Q: The target is an integrase arm-type DNA-binding domain-containing protein from Rhodobacterales.

Target sequence: MPSLRLTRKSVDALPLTTAGQEFYRDDILRGFGVRVGTRSKVFFAEGQVDRQTKRVSIGRADVIAVDVARKRALGLLSAMAAGRDPSADRRALRS

Starting minibinder: DEEDEEDPESRALLREEAEENFSKIREYAATGKLDPSQKERIEQFFERIFYIYKYLDDTKGADEVARELREFAAQ

Here is the predicted structure of the unmutated complex.
Amino acid sequence: MPSLRLTRKSVDALPLTTAGQEFYRDDILRGFGVRVGTRSKVFFAEGQVDRQTKRVSIGRADVIAVDVARKRALGLLSAMAAGRDPSADRRALRS
Amino acid sequence: DEEDEEDPESRALLREEAEENFSKIREYAATGKLDPSQKERIEQFFERIFYIYKYLDDTKGADEVARELREFAAQ
Repeated sequence: MPSLRLTRKSVDALPLTTAGQEFYRDDILRGFGVRVGTRSKVFFAEGQVDRQTKRVSIGRADVIAVDVARKRALGLLSAMAAGRDPSADRRALRS
Repeated sequence: DEEDEEDPESRALLREEAEENFSKIREYAATGKLDPSQKERIEQFFERIFYIYKYLDDTKGADEVARELREFAAQ
């Protein structure tokens, strides 16, 4: 999966797909990224729990600023490091 | 069209979050008796914080995290 510095400008420049999804990873925060589909771009945090990859959606790129999304991603990655599975605690995500 | 991630407010937001989560994970790491999987996740998280401090040009923060990681790995 390609990596780039995620900024408002770089995310806006990512082309929507014609089918399926494309994943782009942030080069500032390992585990932060954006999923680009046919209709939307969605930020995510991705880490490993029990040797399984967990990817938790944060929010749409047209709703949440990149710097806010990166902050939330770091909190989710912190929870994973402490052994929590944030996909089970999705309601605990904060703006 | 500006690069929001380079402005002082965005950098301050990231620094505050990094400091908060570094503190939380240090407390968790101090619990002892961690299995290899838990230890690996904590080490990976410290590495993330280290690179954030490097991005922010925060030499003091980066050095502190590197020291913490070195001590933790030696356990």

A: All the structures and binding outcomes that follow come from computation, not measurement.

Q: What happens with E to W at binder position 2, Y to Q at 28, F to L at 45 and Y to K at 55?

A: Predicted affinity falls sharply, and no reliable complex emerges. Binder F45 originally sits against target L74, L77, S78 and A81, while Y28 meets target A82 and Y55 meets target R5 and I28. Removing three aromatic rings plausibly strips away much of the packing, though no single swap can be blamed.

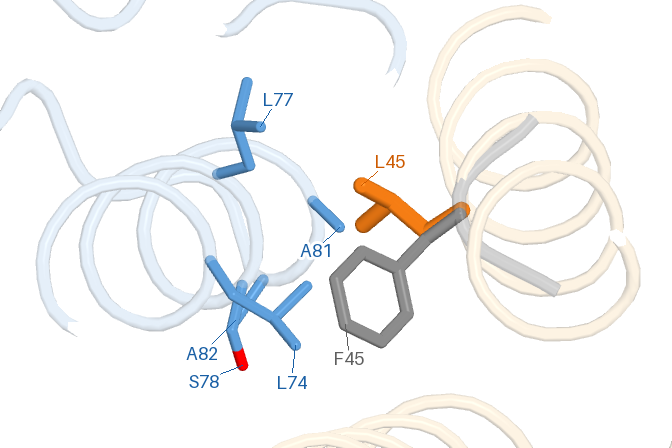
F to L at 45, overlaid on the earlier pose near target L74, L77, S78 and A81, with the old side chain gray, the new one orange and target residues blue. Only one of the repeated predictions is pictured each time, with dashes for its possible hydrogen bonds; the text goes by what most predictions agree on, which may be fewer bonds.

Q: How about E to S at 5, L to Y at 13, I to H at 42 and R to E at 48?

A: These are expected to reduce affinity greatly. The starting binder has a salt bridge from E5 to target R70, and L13 lies against target D67 and K71. Glutamate at 48 might seem to suit nearby target R30, but the candidate has no dependable placement, so any such benefit cannot be judged.

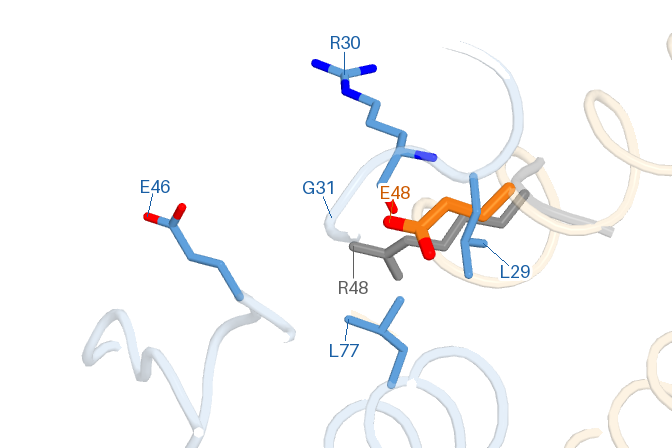
R to E at 48, beside target L29, R30 and L77.

Q: And I to Y at 25 alone?

A: It is computed to be highly unfavorable, leaving the binding mode unresolved. I25, on the binder's first helix, rests on target S78 and A81. Tyrosine may be too bulky where the helices approach so closely.

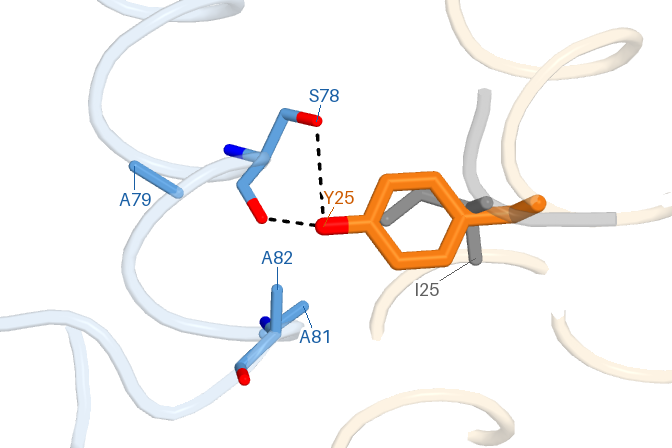
I to Y at 25, near target S78, A81 and A82.

Q: What of D to I at 4, E to H at 5, Y to Q at 28 and I to A at 49?

A: The set is predicted to weaken binding severely, with no convincing pose. It removes the binder's E5 charge, the Y28 ring and most of the I49 side chain that touches target L74. Any of these could matter.

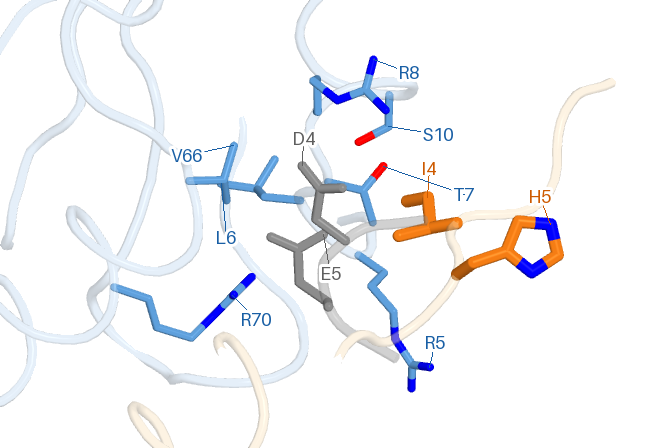
E to H at 5 and D to I at 4, overlaid on the earlier pose near target T7, R8 and R70.

Q: Suppose we take E to M at 3, N to D at 21, R to M at 41 and Y to R at 55?

A: Predicted affinity drops steeply, and the binder's placement becomes uncertain. Originally, binder E3 hydrogen-bonds to target T7, N21 to target S78 and R41 to the backbone of target M80. Methionine cannot replace arginine as a donor, which is one possible cause among several.

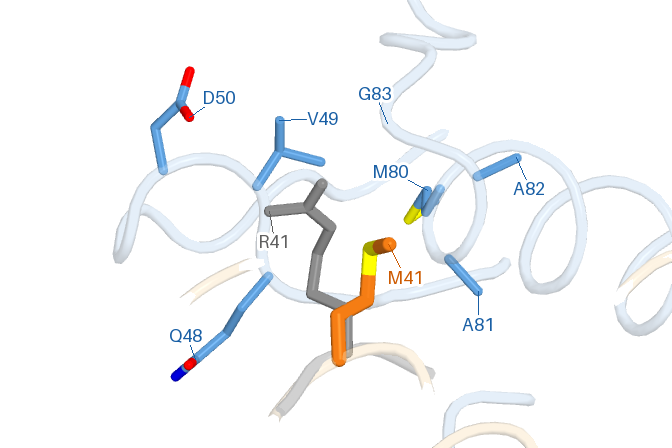
R to M at 41, overlaid on the earlier pose near target Q48 and M80.

Q: What about D to E at 1, D to L at 4, R to M at 41 and F to L at 45?

A: This combination is expected to reduce affinity heavily, without yielding a trustworthy complex. Binder D1 and D4 have little target contact to lose, so suspicion falls on the R41 hydrogen bond and the F45 ring, though neither is tested alone.

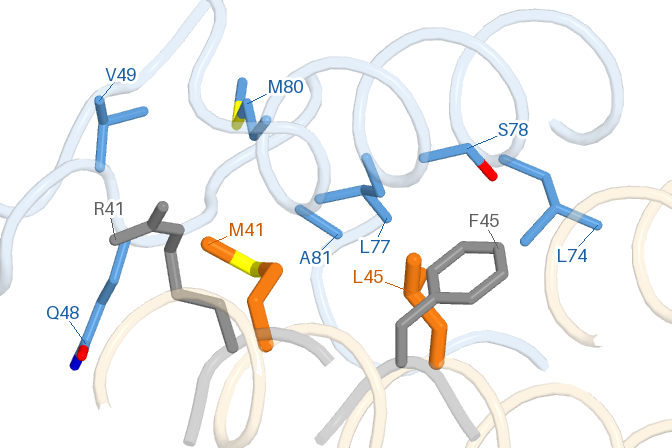
R to M at 41 and F to L at 45, beside target L74, L77, M80 and A81.

Q: How does Q to Y at 44 fare?

A: It is computed to be very unfavorable, and no clear pose survives. Q44, on the binder's second helix, hydrogen-bonds to target R30 through its backbone. Tyrosine has the same backbone, so that contact does not explain the result.

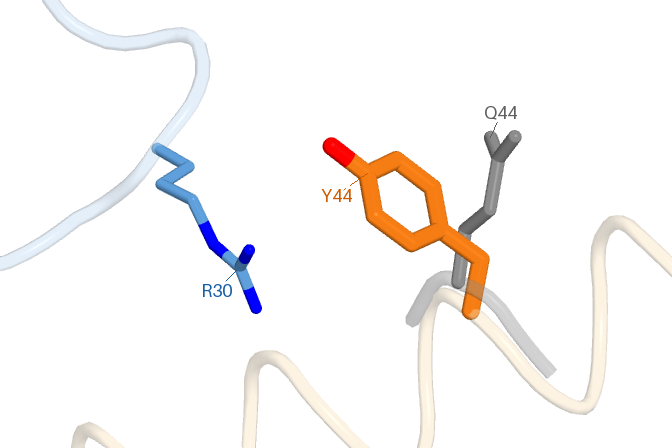
Q to Y at 44, next to target R30.

Q: And D to F at 4?

A: Predicted affinity falls. In the binder's N-terminal loop, aspartate grazes target R8, whereas phenylalanine only brushes target T7. Binder E6 also loses its salt bridge to target R5. The ring seems to shift the loop without finding useful packing, and the starting sequence remains the working design.

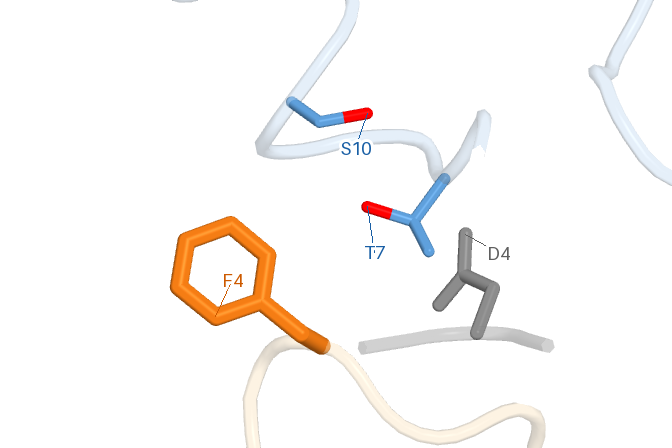
D to F at 4, with the old binder overlaid on the new pose near target T7 and S10.

Q: What does R to L at 48 do?

A: It is predicted to strengthen binding, and this candidate becomes the working design. The binder's arginine lies against target L29, R30 and L77 and hydrogen-bonds to the R30 backbone, but it puts two positive charges close together. Leucine keeps the L29 contact and probably helps by removing that repulsion while staying hydrophobic. Binder E17 gains a salt bridge to target K71, while binder Q44 loses its hydrogen bond.

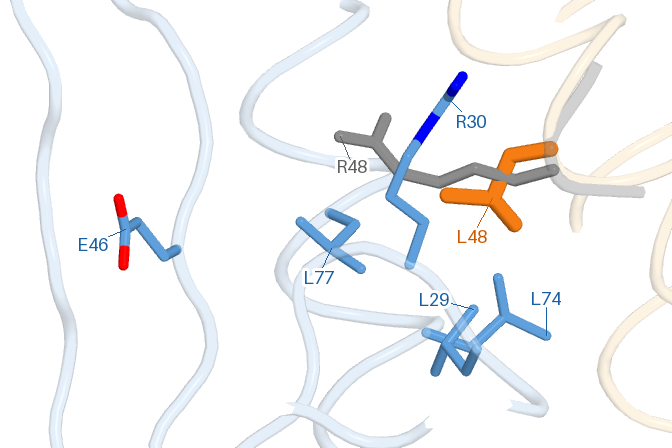
R to L at 48, among target L29, R30 and L77.

Q: Building on that, what about E to D at 3?

A: Predicted affinity is essentially unchanged, so the swap is not kept. In the working design, binder E3 has no persistent target contact. Aspartate keeps the charge and touches target K9, apparently to little effect.

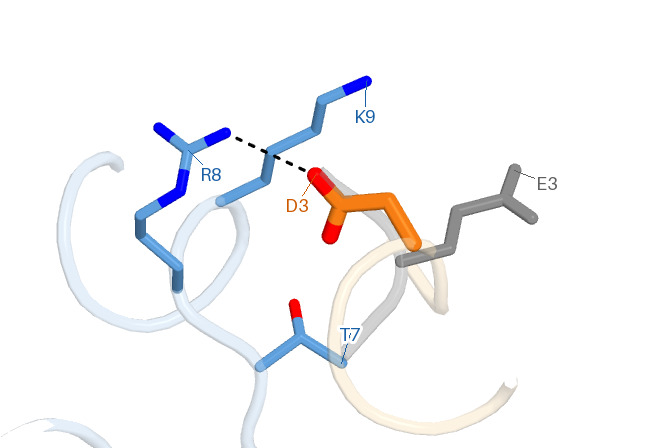
E to D at 3, near target T7, R8 and K9.

Q: And E to K at 5, N to A at 21, Y to E at 28 and Y to R at 55?

A: Together they are computed to be strongly unfavorable, with no credible arrangement of the two proteins. Binder E5 and Y55 both touch target R5 and I28 in the working design, so positive replacements could repel that arginine. The side chains that hydrogen-bond to target S78 and A82 are also gone.

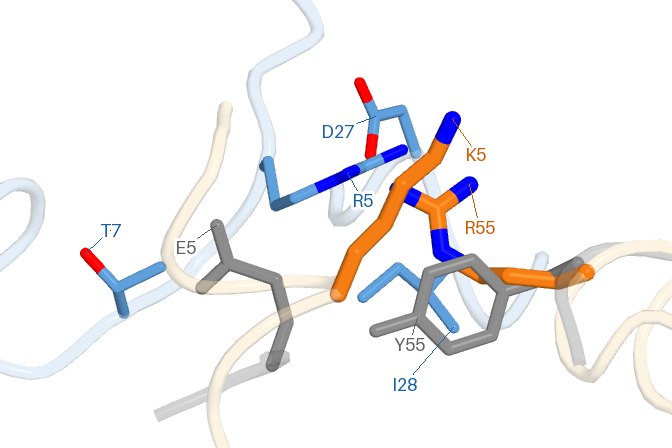
E to K at 5 and Y to R at 55, overlaid on the earlier pose near target R5 and I28.

Q: What comes of E to A at 2, A to M at 18, I to V at 25 and Y to F at 28?

A: Predicted affinity falls a long way. Binder F28 still touches target A82 but lacks the hydroxyl that bonds to its backbone. Position 2 loses target K9, M18 only skims target L74, and V25 settles against target S78 and A81. Binder S10, L13 and L14 lose packing around target D67 and R70, suggesting that the first helix shifts.

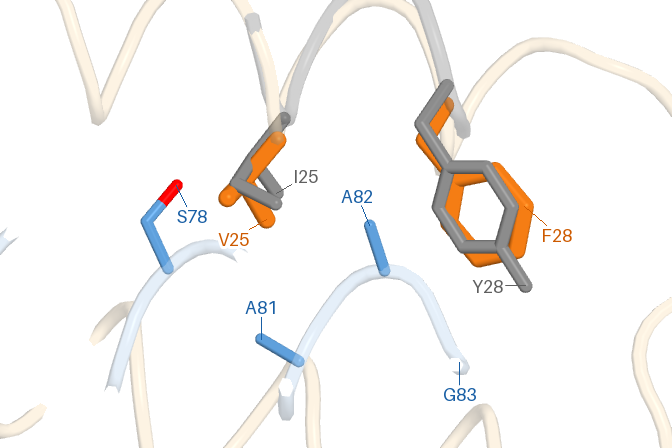
I to V at 25 and Y to F at 28, beside target S78, A81 and A82.

Q: What about N to H at 21 by itself?

A: It is expected to reduce affinity. Histidine preserves the hydrogen bond to target S78 and adds contact with target L74, and binder L48 reaches target L77. However, binder E17 loses L74 and binder E5 loses target I28. The ring may compete with E17 for room.

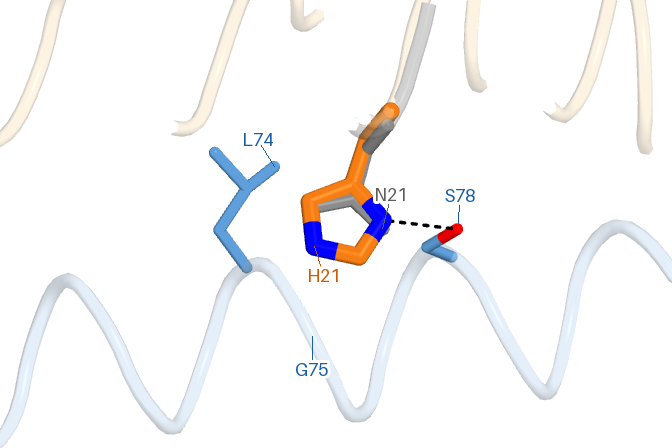
N to H at 21, near target L74, G75 and S78.

Q: How about E to T at 2, D to I at 4, E to Q at 5 and E to W at 47?

A: These are predicted to weaken binding greatly. Binder E2 touches target K9, D4 hydrogen-bonds to the backbone of target R8, E5 lies on target R5, T7 and I28, and E47 grazes target R30. None of the replacements holds a lasting contact. Losing four acids near a basic surface is a plausible cause.

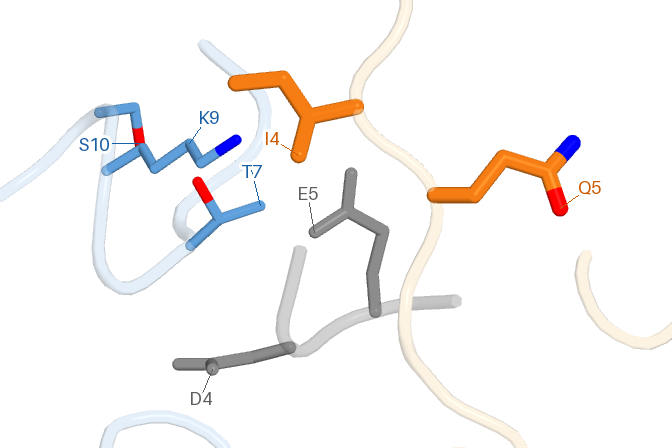
E to Q at 5 and D to I at 4, with the old binder overlaid on the new pose near target T7 and K9.

Q: And D to K at 4, E to N at 5, F to I at 45 and L to M at 48?

A: Predicted affinity plunges, and the pose is left undetermined. Lysine brings positive charge toward target R8, isoleucine may not span the patch that binder F45 covers, and methionine alters the contact with target L29. Their effects cannot be separated.

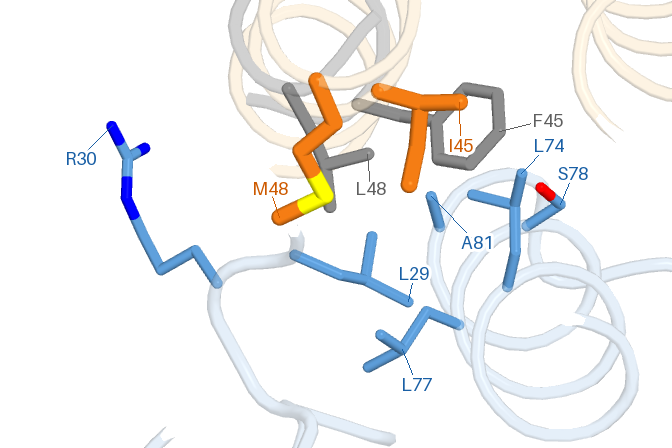
F to I at 45 and L to M at 48, near target L29, L74, L77 and A81.

Q: What does F to Y at 45 do alone?

A: It is expected to reduce affinity drastically, with no well-defined complex. Only a hydroxyl is added, so the site formed by target L74, L77, S78 and A81 probably lacks room or a bonding partner for it. The failed candidates carrying leucine or isoleucine there also fit a closely matched site.

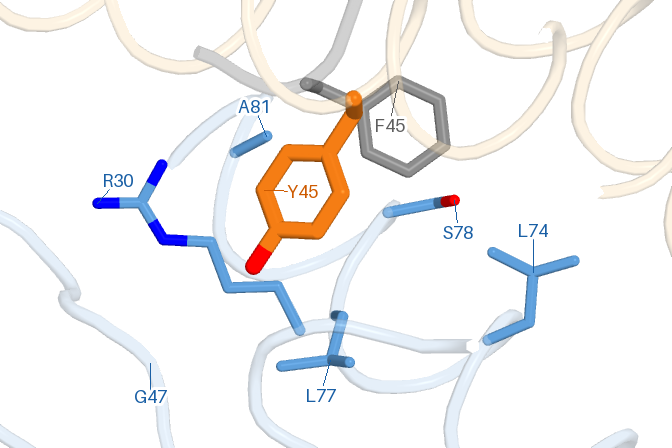
F to Y at 45, among target L74, L77, S78 and A81.

Q: What about E to A at 5, E to T at 17, N to H at 21 and Y to H at 55?

A: Predicted affinity rises, and all four swaps enter the working design. Binder A5 retains only target R5, and H55 only target I28. T17 gives up the salt bridge but still touches target K71 and L74, while H21 contacts target G75 and keeps the S78 hydrogen bond. Binder L48 adds target R30 and L77, and binder D4 adds target T7. Since H21 is unfavorable alone, the shorter threonine may make room for it, but no swap can take individual credit.

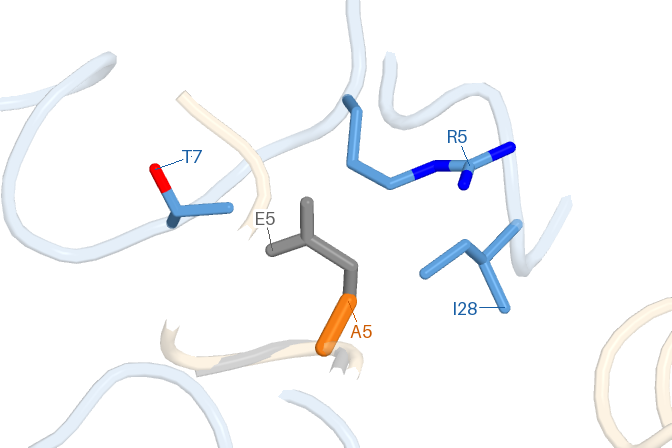
E to A at 5, near target R5, T7 and I28.

Q: Which design comes out best overall?

A: That one, carrying A5, T17, H21, L48 and H55. Its predicted affinity is far above the start's, and its interface is modelled with confidence.

Final sequence: DEEDAEDPESRALLRETAEEHFSKIREYAATGKLDPSQKERIEQFFELIFYIYKHLDDTKGADEVARELREFAAQ

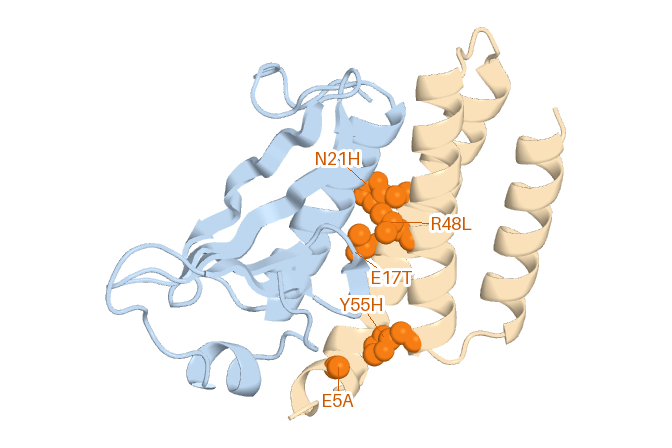
The final complex, with the target pale blue, the binder pale orange and side chains that differ from the start as orange spheres.

Q: So what does this target want from a binder?

A: The predictions favor a hydrophobic center: phenylalanine at binder position 45 against target L74, L77, S78 and A81, isoleucines at 49 and 52 on target L74, and leucine rather than arginine at 48 beside target L29 and R30.

Around it, the best design has hydrogen bonds from binder S10 to target D67, H21 to target S78, and Y28 and R41 to the backbone of target A82 and M80. Binder L13 and L14 add packing, and acidic D4 and E47 meet target R8 and R30. Histidine at 21 is favored only in company with A5, T17 and H55.

The predictions argue against tyrosine at binder positions 25, 44 or 45 and phenylalanine at 4. Less certainly, they discourage replacing Y28 or R41, removing several acids at once, or adding positive charge near the target's arginines.